Mutating an antibody Fv against a Pseudomonas response regulatory domain protein

The target, a response regulatory domain-containing protein from Pseudomonas (possibly just one domain of it): MINKALRIMIADPEHAQRLRLERDLNRQGYYAIAPVPSLSDLLNLVEYGDRGFDLVLMNASLAGTEGFNLDDFCRDHSSVGQVFIYDLPPQQLTIQSAKIDDRLVFSAVQLPEAASIRRLAHKADLSRLSVIS

The starting Fv: VH: QVQLVQSGAEVKKPGSSVKVSCKASGGNSRLRYVSWVRQAPGQGLEWMGGIDTSRGTANYAQKFQGRVTITADESTSTAYMELSSLRSEDTAVYYCAREVFRYAPATFWGQGTLVTVSS VL: DIVMTQSPDSLAVSLGERATINCKSSQSLYNSNFGNNVLAWYQQKPGQPPKLLIYWASNRKSGVPDRFSGSGSGTDFTLTISSLQAEDVAVYYCQQSNSLPLTFGQGTKVEIK

This is the structural model for those sequences.
């Protein structure tokens, strides 16, 4: 059963990539999509906005901004579910062996395919159901 | 909901040092980036320096380089600013401010600590 | 160091009228890696710490009244209070975070005429 109410952010500086990812998600029945072109827009919605996101698809170029710390981001925003960092240089992928937060997933793929996005959306949904209040 | 609570007012003699503390409590009490800003009586705001607590790196305004030391203790969620070789023109209110990272604005400010330097 | 220059130094405005404060930086505050102008506006009342009003040039902090707005880009920025209220009497500061050291404008005192 797909939770079609999942809130998904696409953070990528390239318009064509944001559009493709949104179309792929729309085809699978996910319509609560927030495409953003920059780290400032991402932080404006997450740090200073009213609602969290169940899944964040983030181009690694945004995550590499000076002074931004992904571990601090996840630790400080319990309302953010799964974070998928893509387009990571392969050499940086091997350095990520000391995983700090289970919500972070790193990949060298340039743009995630629809099947990968579907698996991430299902994982994000299942992770919410496993939380004990 | 996060609060920054600073240590109390101090009266110091010229040539001495002062160390002001800033403790984060309530909500998410992690220090992220902490700036120190001072304000002399009747004057504007002056940035002294700041510390990125994840990296442990501090940066200082040139005016204070060599006299100021900014540190943080993550286990107690407390930042410190120490100013040495005090002079009468160092009489000011000293504020700590917390930012989520360097390009973010200071959302939370401490109540201020008056440091009076007099003979 | 990036020099921040506010104008005017003081401003007297009748209740309900528009107040406009300008801030000019000696260098562009646009950060392409971050995707915005790294400029904030603060309000300070006597005996109180500064309070954030506007971040990244135009974003109003949650809980700040709608009468406050920020605009501008690059080197020229403006804080506008569309209808001045009595509680808006304060000193206003712009501040850049694009480059170390962080620097403030000299402040603008806003009073009721």
């Amino acid at each position: 059963m797909i939770n079609k109410a999942l809130r998904i952010m696409i953070a990528d500086p390239e318009h064509a990539q944001r559009l493709r990812l949104e179309r792929d998600l729309n085809r699978q029945g996910y319509y609560a999509i927030a495409p953003v072109p920059s780290l400032s827009d991402l932080l404006n919605l997450v740090e200073y906005g009213d609602r969290g996101f169940d899944l964040v698809l983030m181009n690694a170029s945004l995550a590499g901004t000076e002074g931004f710390n992904l571990d601090d981001f996840c630790r400080d925003h319990s309302s953010v579910g799964q974070v998928f960092i893509y387009d990571l240089p392969p050499q940086q992928l091997t350095i990520q062996s000391a995983k700090i937060d289970d919500r972070l997933v790193f990949s060298a793929v340039q743009l995630p395919e629809a099947a990968s996005i579907r698996r991430l959306a299902h994982k994000a949904d299942l992770s919410r159901l496993s939380v004990i209040s | 909901q996060v609060q920054l609570v600073q240590s109390g007012a101090e009266v110091k003699k010229p040539g001495s040092s002062v160390k002001v503390s800033c403790k984060a409590s309530g909500g998410n009490s992690r220090l992220r980036y902490v700036s120190w800003v001072r304000q002399a009586p009747g004057q504007g705001l002056e940035w002294m320096g700041g510390i990125d607590t994840s990296r442990g790196t501090a940066n200082y305004a040139q005016k204070f380089q060599g006299r100021v030391t900014i540190t943080a203790d993550e286990s107690t969620s407390t930042a410190y600013m120490e100013l040495s070789s005090l002079r009468s023109e160092d009489t000011a209110v000293y504020y700590c401010a917390r930012e989520v990272f360097r390009y973010a604005p200071a959302t939370f400010w401490g109540q201020g600590t008056l440091v009076t330097v007099s003979s | 160091d990036i020099v921040m220059t506010q104008s005017p130094d003081s401003l007297a405005v009748s209740l309900g009228e528009r107040a406009t404060i300008n801030c000019k930086s000696s260098q562009s505050l646009y950060n392409s890696n971050f995707g915005n102008n790294v400029l904030a506006w603060y309000q300070q009342k006597p005996g109180q710490p500064p309070k954030l009003l506007i971040y990244w040039a135009s974003n109003r902090k949650s809980g700040v009244p709608d009468r406050f707005s920020g605009s501008g880009s690059g080197t020229d920025f403006t804080l506008t209070i569309s209808s001045l209220q009595a509680e808006d009497v304060a000193v206003y500061y712009c501040q850049q975070s694009n480059s170390l050291p962080l620097t403030f404008g000299q402040g603008t005192k806003v009073e009721i005429k």

The site combined a helical stretch from Leu39 to Tyr48, a loop from Thr65 to Phe68, and an acidic helical patch at Asp72 and Asp76. Binder residues are labelled heavy or light and numbered sequentially along each chain; unlabelled residues are the target's. Nobody measured binding here, and every structure and outcome came from computational prediction. Each round was compared with the parent sequence, meaning the best design up to then.

Round 1 combined heavy Arg32→Gln and heavy Pro105→Trp. The arginine had rested against Asp72 and Asp76, forming a salt bridge with the latter, while the proline lay on Tyr48. Predicted binding was sharply reduced, and no reliable pose emerged. Losing a charge pair or crowding Tyr48 could each have been responsible.

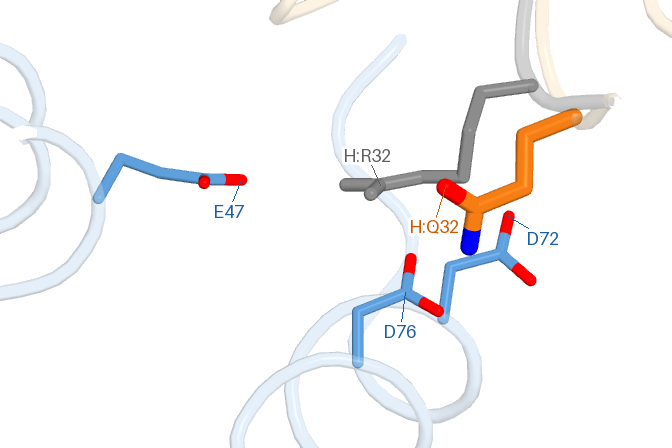
Heavy Arg32→Gln, overlaid on the parent's pose near Glu47, Asp72 and Asp76, with the old side chain gray, the new one orange and target residues blue. The close-ups each come from a single predicted structure, whose polar contacts are dashed; the description keeps to bonds found in a majority of the models.

Round 2 tried light Phe34→Tyr and light Asn36→Asp. The phenylalanine had sat against Leu39 and Ser40, its backbone hydrogen bonding to Ser40, which the asparagine only grazed. The pair was predicted to be strongly deleterious. The model could not place the antibody with confidence, though added polarity beside a hydrophobic patch was a plausible cause.

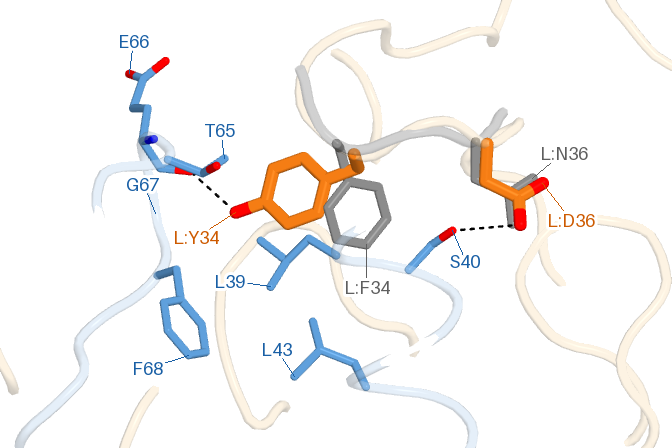
Light Phe34→Tyr and light Asn36→Asp near Leu39, Ser40, Leu43 and the Thr65 loop.

In round 3, heavy Asn28→His replaced a hydrogen bond partner of Asp76, and heavy Val100→Lys replaced a side chain resting on Glu47. This variant ranked lower. The lysine formed a salt bridge with Glu47 and heavy Arg102 reached Gly67, but the histidine found no stable partner and heavy Arg30 lost its salt bridge to Asp72. Apparently the new charge pair did not repay the losses at the aspartates.

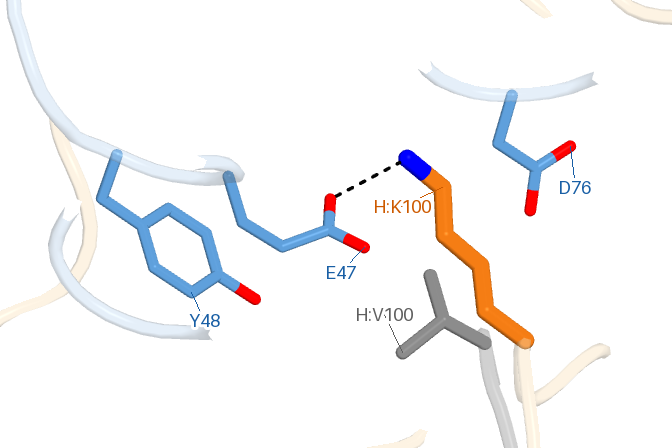
Heavy Val100→Lys with Glu47, Tyr48 and Asp76.

Round 4 paired heavy Thr107→Ser, at a residue brushing Tyr48, with light Phe34→Trp, at the ring against Leu39 and Ser40. The combination was expected to hurt badly and gave no dependable complex. An oversized indole was my suspect, although the serine was never tested separately.

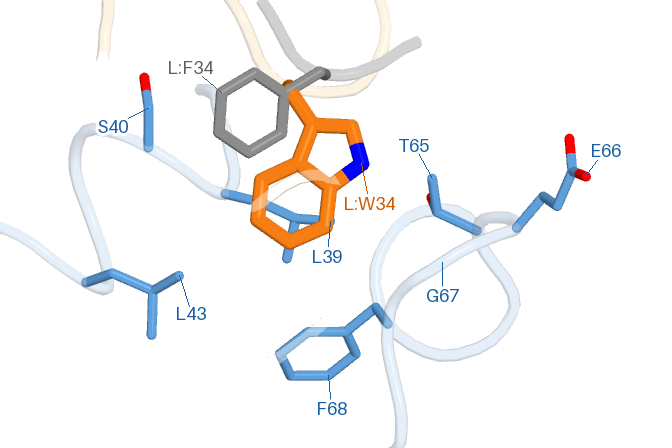
Light Phe34→Trp among Leu39, Ser40, Leu43 and the Thr65 loop.

Round 5 introduced light Trp56→Asn and light Asn59→Leu. The tryptophan had covered Ser40, Leu43, Asn44 and Tyr48, whereas the asparagine just skimmed Asn44. Predicted binding fell steeply, with no trustworthy pose. A small amide probably could not replace a broad aromatic face along that helix.

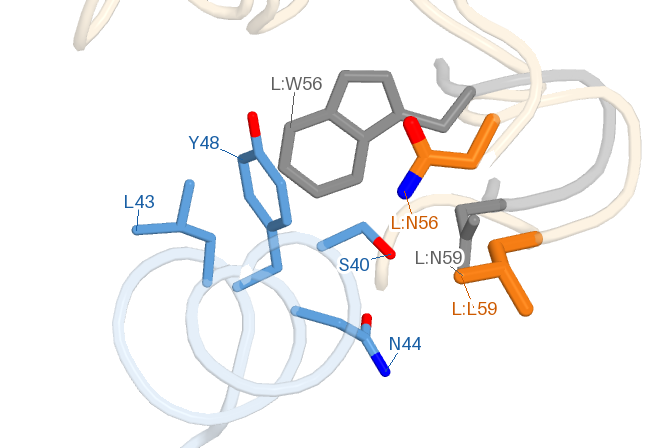
Light Trp56→Asn and light Asn59→Leu facing Ser40, Leu43, Asn44 and Tyr48.

Round 6 made heavy Pro105→Glu, at the Tyr48 contact, and light Asn36→Glu, at the edge of Ser40. It ranked far lower, and the binding mode was left uncertain. Two more carboxylates facing an acidic site may have been unwelcome, and removing proline may have loosened CDR-H3.

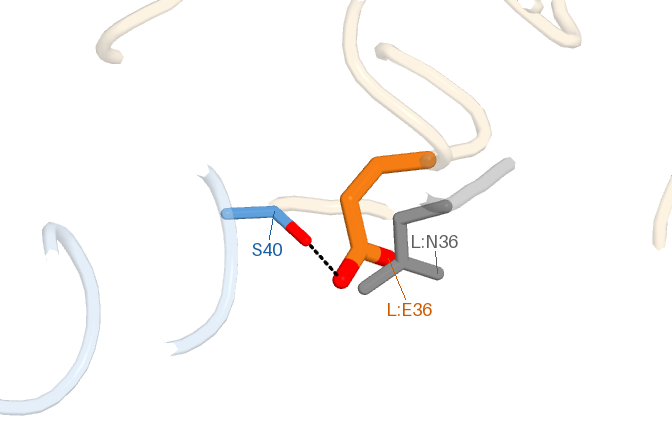
Light Asn36→Glu beside Ser40.

Round 7 tested heavy Arg30→Lys and heavy Phe101→Trp. The arginine had formed salt bridges with Asp72 and Asp76 while lying against the like-charged Arg75; the phenylalanine had contacted Leu43, Gly67 and Phe68. These were predicted to be highly deleterious, and no convincing pose remained. Lysine may have spanned the aspartates less well than a guanidinium group, or tryptophan may have been too bulky.

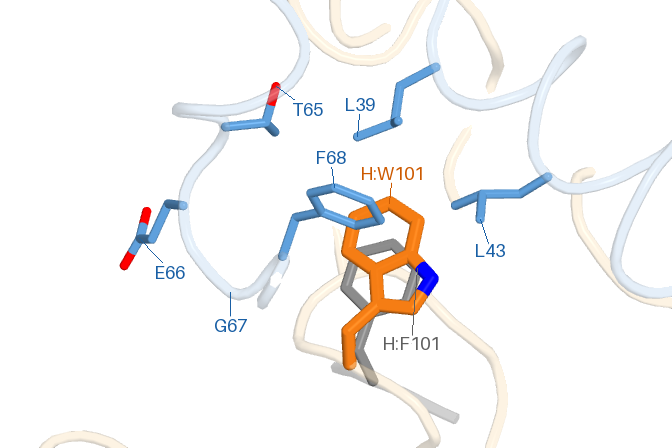
Heavy Phe101→Trp near Leu39, Leu43, Gly67 and Phe68.

Round 8 took the same ring off Leu43, Gly67 and Phe68 with heavy Phe101→Ile, and added light Asn33→Asp, where contact with Thr65 had been marginal. Predicted binding improved, making this the parent sequence. The isoleucine kept Leu43 and Gly67, and the aspartate made a backbone-mediated hydrogen bond with Thr65. Light Asn36 now hydrogen bonded to Ser40 and heavy Arg30 settled against Asp72, although light Trp56 left Leu43. A smaller side chain perhaps let the loops seat better, but either mutation could have driven the gain.

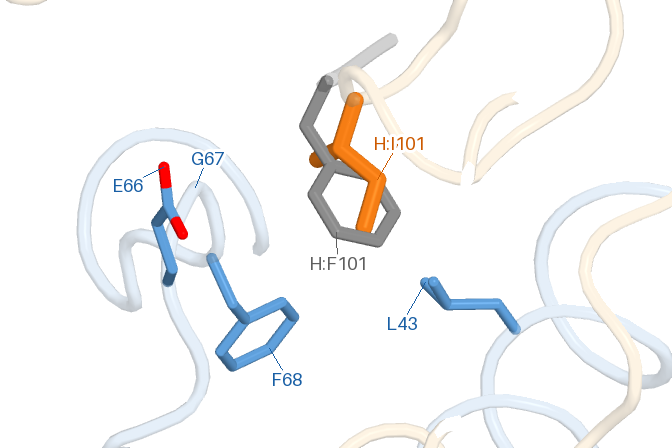
Heavy Phe101→Ile with Leu43, Glu66, Gly67 and Phe68.

Round 9 combined heavy Tyr103→Leu with light Lys61→Phe. The tyrosine had leaned on Thr65 and Glu66 and hydrogen bonded to the latter; the lysine had no consistent target contact. The variant ranked much lower and could not be positioned reliably. The lost hydrogen bond was one candidate cause, and trading a positive charge for an exposed hydrophobic ring was another.

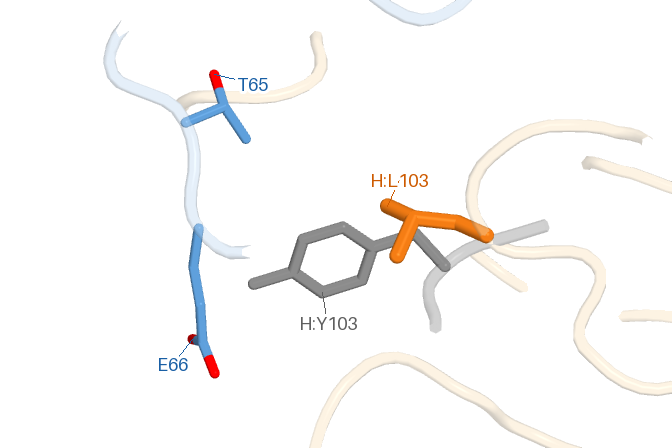
Heavy Tyr103→Leu, overlaid on the parent's pose beside Thr65 and Glu66.

Round 10 brought heavy Glu99→Ser, at a residue with no lasting target contact, and heavy Thr107→Asp, at one grazing Tyr48. The pair was predicted to be beneficial and was carried forward. Neither new residue gained a contact, while heavy Asn28 lost a hydrogen bond to Asp76 and heavy Pro105 came off Tyr48. The contacts did not explain the improvement; moving a negative charge may have altered the shape of CDR-H3.

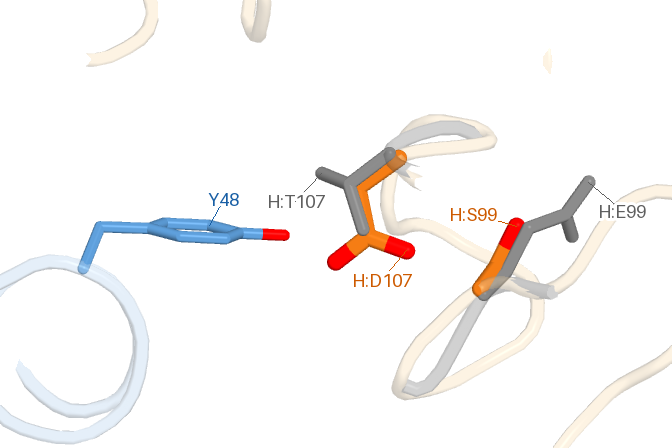
Heavy Thr107→Asp and heavy Glu99→Ser, shown with Tyr48.

Round 11 made heavy Val100→Tyr, at the Glu47 contact, and heavy Tyr103→Leu, at the hydrogen bond to Glu66. It ranked higher and became the parent sequence. The new tyrosine reached across Leu43, Glu47, Asp76 and His77 and hydrogen bonded to Asp76, while the leucine only skimmed Thr65 and Glu66. Heavy Pro105 returned to Tyr48, heavy Ile101 left Leu43, and heavy Asp107 sat near the like-charged Glu47. Heavy Arg32 gave up Asp76 and now paired with Glu47.

Spanning both helices plausibly helped, though the tyrosine's contribution was not isolated. Since the leucine was tolerated here, light Lys61→Phe became the likelier problem in round 9, allowing for the different parent.

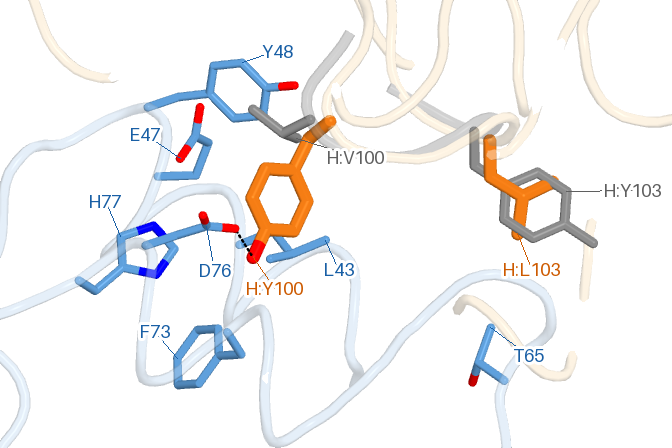
Heavy Val100→Tyr and heavy Tyr103→Leu with Leu43, Glu47, Thr65, Asp76 and His77.

Round 12 tried heavy Asn28→Thr, at a hydrogen bond to the Asp76 backbone, and heavy Tyr100→Pro, at the ring spanning the helices. Predicted binding was essentially unchanged, so the parent stayed. The threonine had no stable contact and the proline touched only Glu47. Heavy Ser54 lost its hydrogen bond to Asp72 and other packing loosened, but heavy Arg32 regained its salt bridge to Asp76. That recovery may have compensated, suggesting that either heavy position 32 or 100 could serve Asp76.

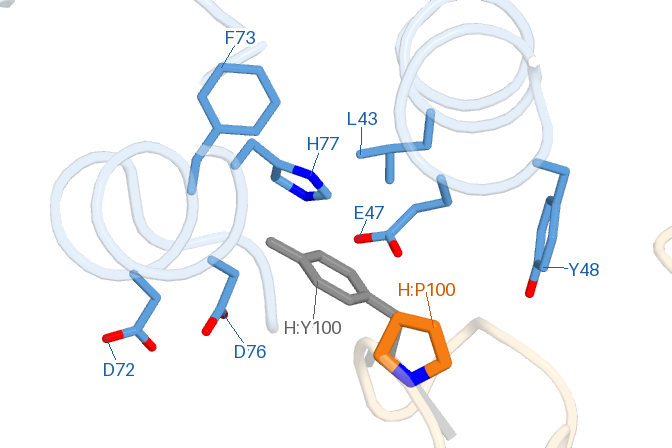
Heavy Tyr100→Pro near Leu43, Glu47, Asp76 and His77.

Round 13 paired heavy Arg32→Tyr with light Phe34→Leu. The arginine had held the salt bridge to Glu47, and the phenylalanine by now covered Leu39, Ser40, Leu43 and Thr65. This was expected to hurt considerably. The tyrosine hydrogen bonded to Asp76, heavy Tyr100 stopped packing there, and the leucine kept its Ser40 backbone bonds but no longer reached Leu43 or Thr65. Hydrogen bonds from heavy Ser54 and light Gly35 also disappeared. Both the lost charge and the smaller hydrophobic surface probably counted.

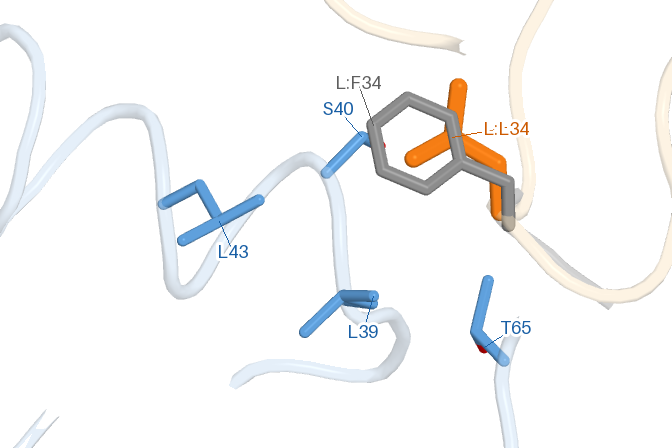
Light Phe34→Leu with Leu39, Ser40, Leu43 and Thr65.

Round 14 again replaced the Glu47 partner through heavy Arg32→Tyr, this time with light Asn59→Ser at the fringe of Asn44. Predicted binding was greatly reduced. The serine remained peripheral, while the tyrosine again moved onto Asp76 at the expense of heavy Tyr100's packing. Heavy Ser54 lost Asp72, and heavy Pro105 lost Tyr48. The repeated pattern pointed to the arginine's replacement as the main cost.

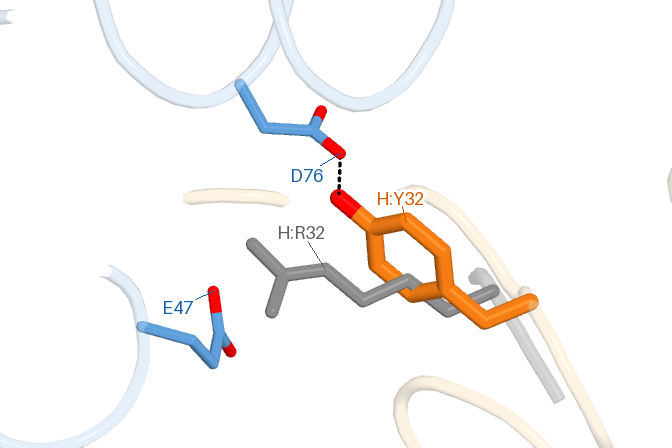
Heavy Arg32→Tyr with Glu47 and Asp76.

Round 15 combined heavy Ala104→Ser, previously brushing Tyr48, with light Phe34→Tyr, at the ring covering Leu39, Ser40, Leu43 and Thr65. The design ranked lower. The serine grazed Leu43 and heavy Tyr100 picked up Phe68, while the new tyrosine kept the helix contacts but lost Thr65. Its hydroxyl may have fitted poorly, in keeping with a snug space suited to phenylalanine.

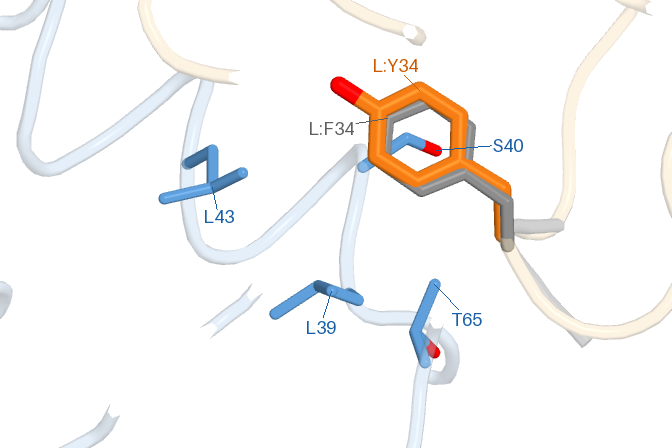
Light Phe34→Tyr against Leu39, Ser40, Leu43 and Thr65.

Round 16 tested heavy Arg55→Lys, which had rested on Gly67, and heavy Arg102→Met, which had formed a salt bridge with Glu66. The pair was predicted to be neutral and was not kept. The methionine made no persistent contact and light Asp33 lost its Thr65 hydrogen bond, but the lysine took over Glu66. That glutamate seemed to accept a positive partner from either loop.

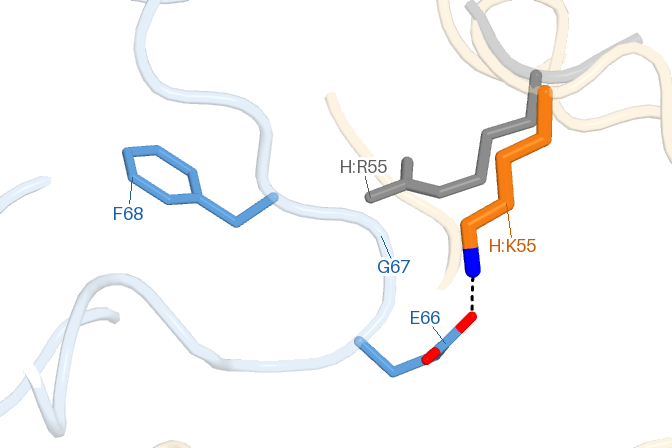
Heavy Arg55→Lys beside Glu66, Gly67 and Phe68.

The best design overall came from round 11. It carried heavy Glu99→Ser, Val100→Tyr, Phe101→Ile, Tyr103→Leu and Thr107→Asp, plus light Asn33→Asp, and ranked far above the start, with a confidently modelled interface.

Its sequence: VH: QVQLVQSGAEVKKPGSSVKVSCKASGGNSRLRYVSWVRQAPGQGLEWMGGIDTSRGTANYAQKFQGRVTITADESTSTAYMELSSLRSEDTAVYYCARSYIRLAPADFWGQGTLVTVSS VL: DIVMTQSPDSLAVSLGERATINCKSSQSLYNSDFGNNVLAWYQQKPGQPPKLLIYWASNRKSGVPDRFSGSGSGTDFTLTISSLQAEDVAVYYCQQSNSLPLTFGQGTKVEIK

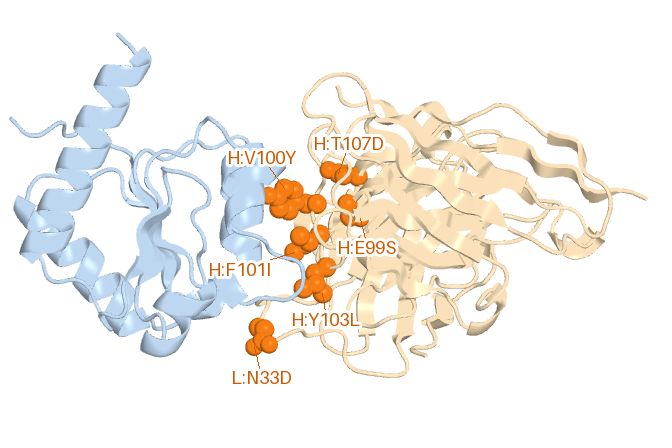
The final complex, with the target pale blue, the binder pale orange and side chains differing from the start as orange spheres.

Bearing in mind that mutations always came in pairs, the predictions favored positive charge facing the target's acids: heavy Arg30 at Asp72 and Asp76, heavy Arg32 at Glu47 or Asp76, and a basic residue near Glu66. They also favored aromatic cover from Leu39 to Tyr48, supplied by light Phe34, light Trp56 and the never-mutated light Tyr55, with CDR-L1 backbone hydrogen bonds to Ser40. In CDR-H3, the preferred combination was tyrosine at heavy 100 (though proline was tolerated), a compact hydrophobic side chain at heavy 101 and proline at heavy 105.

The predictions argued against neutralizing heavy Arg32, replacing light Phe34 or heavy Pro105, shrinking light Trp56, enlarging heavy 101, or putting an acid at light 36. Acids were not unwelcome everywhere, since light Asp33 and heavy Asp107 both arrived in improved designs.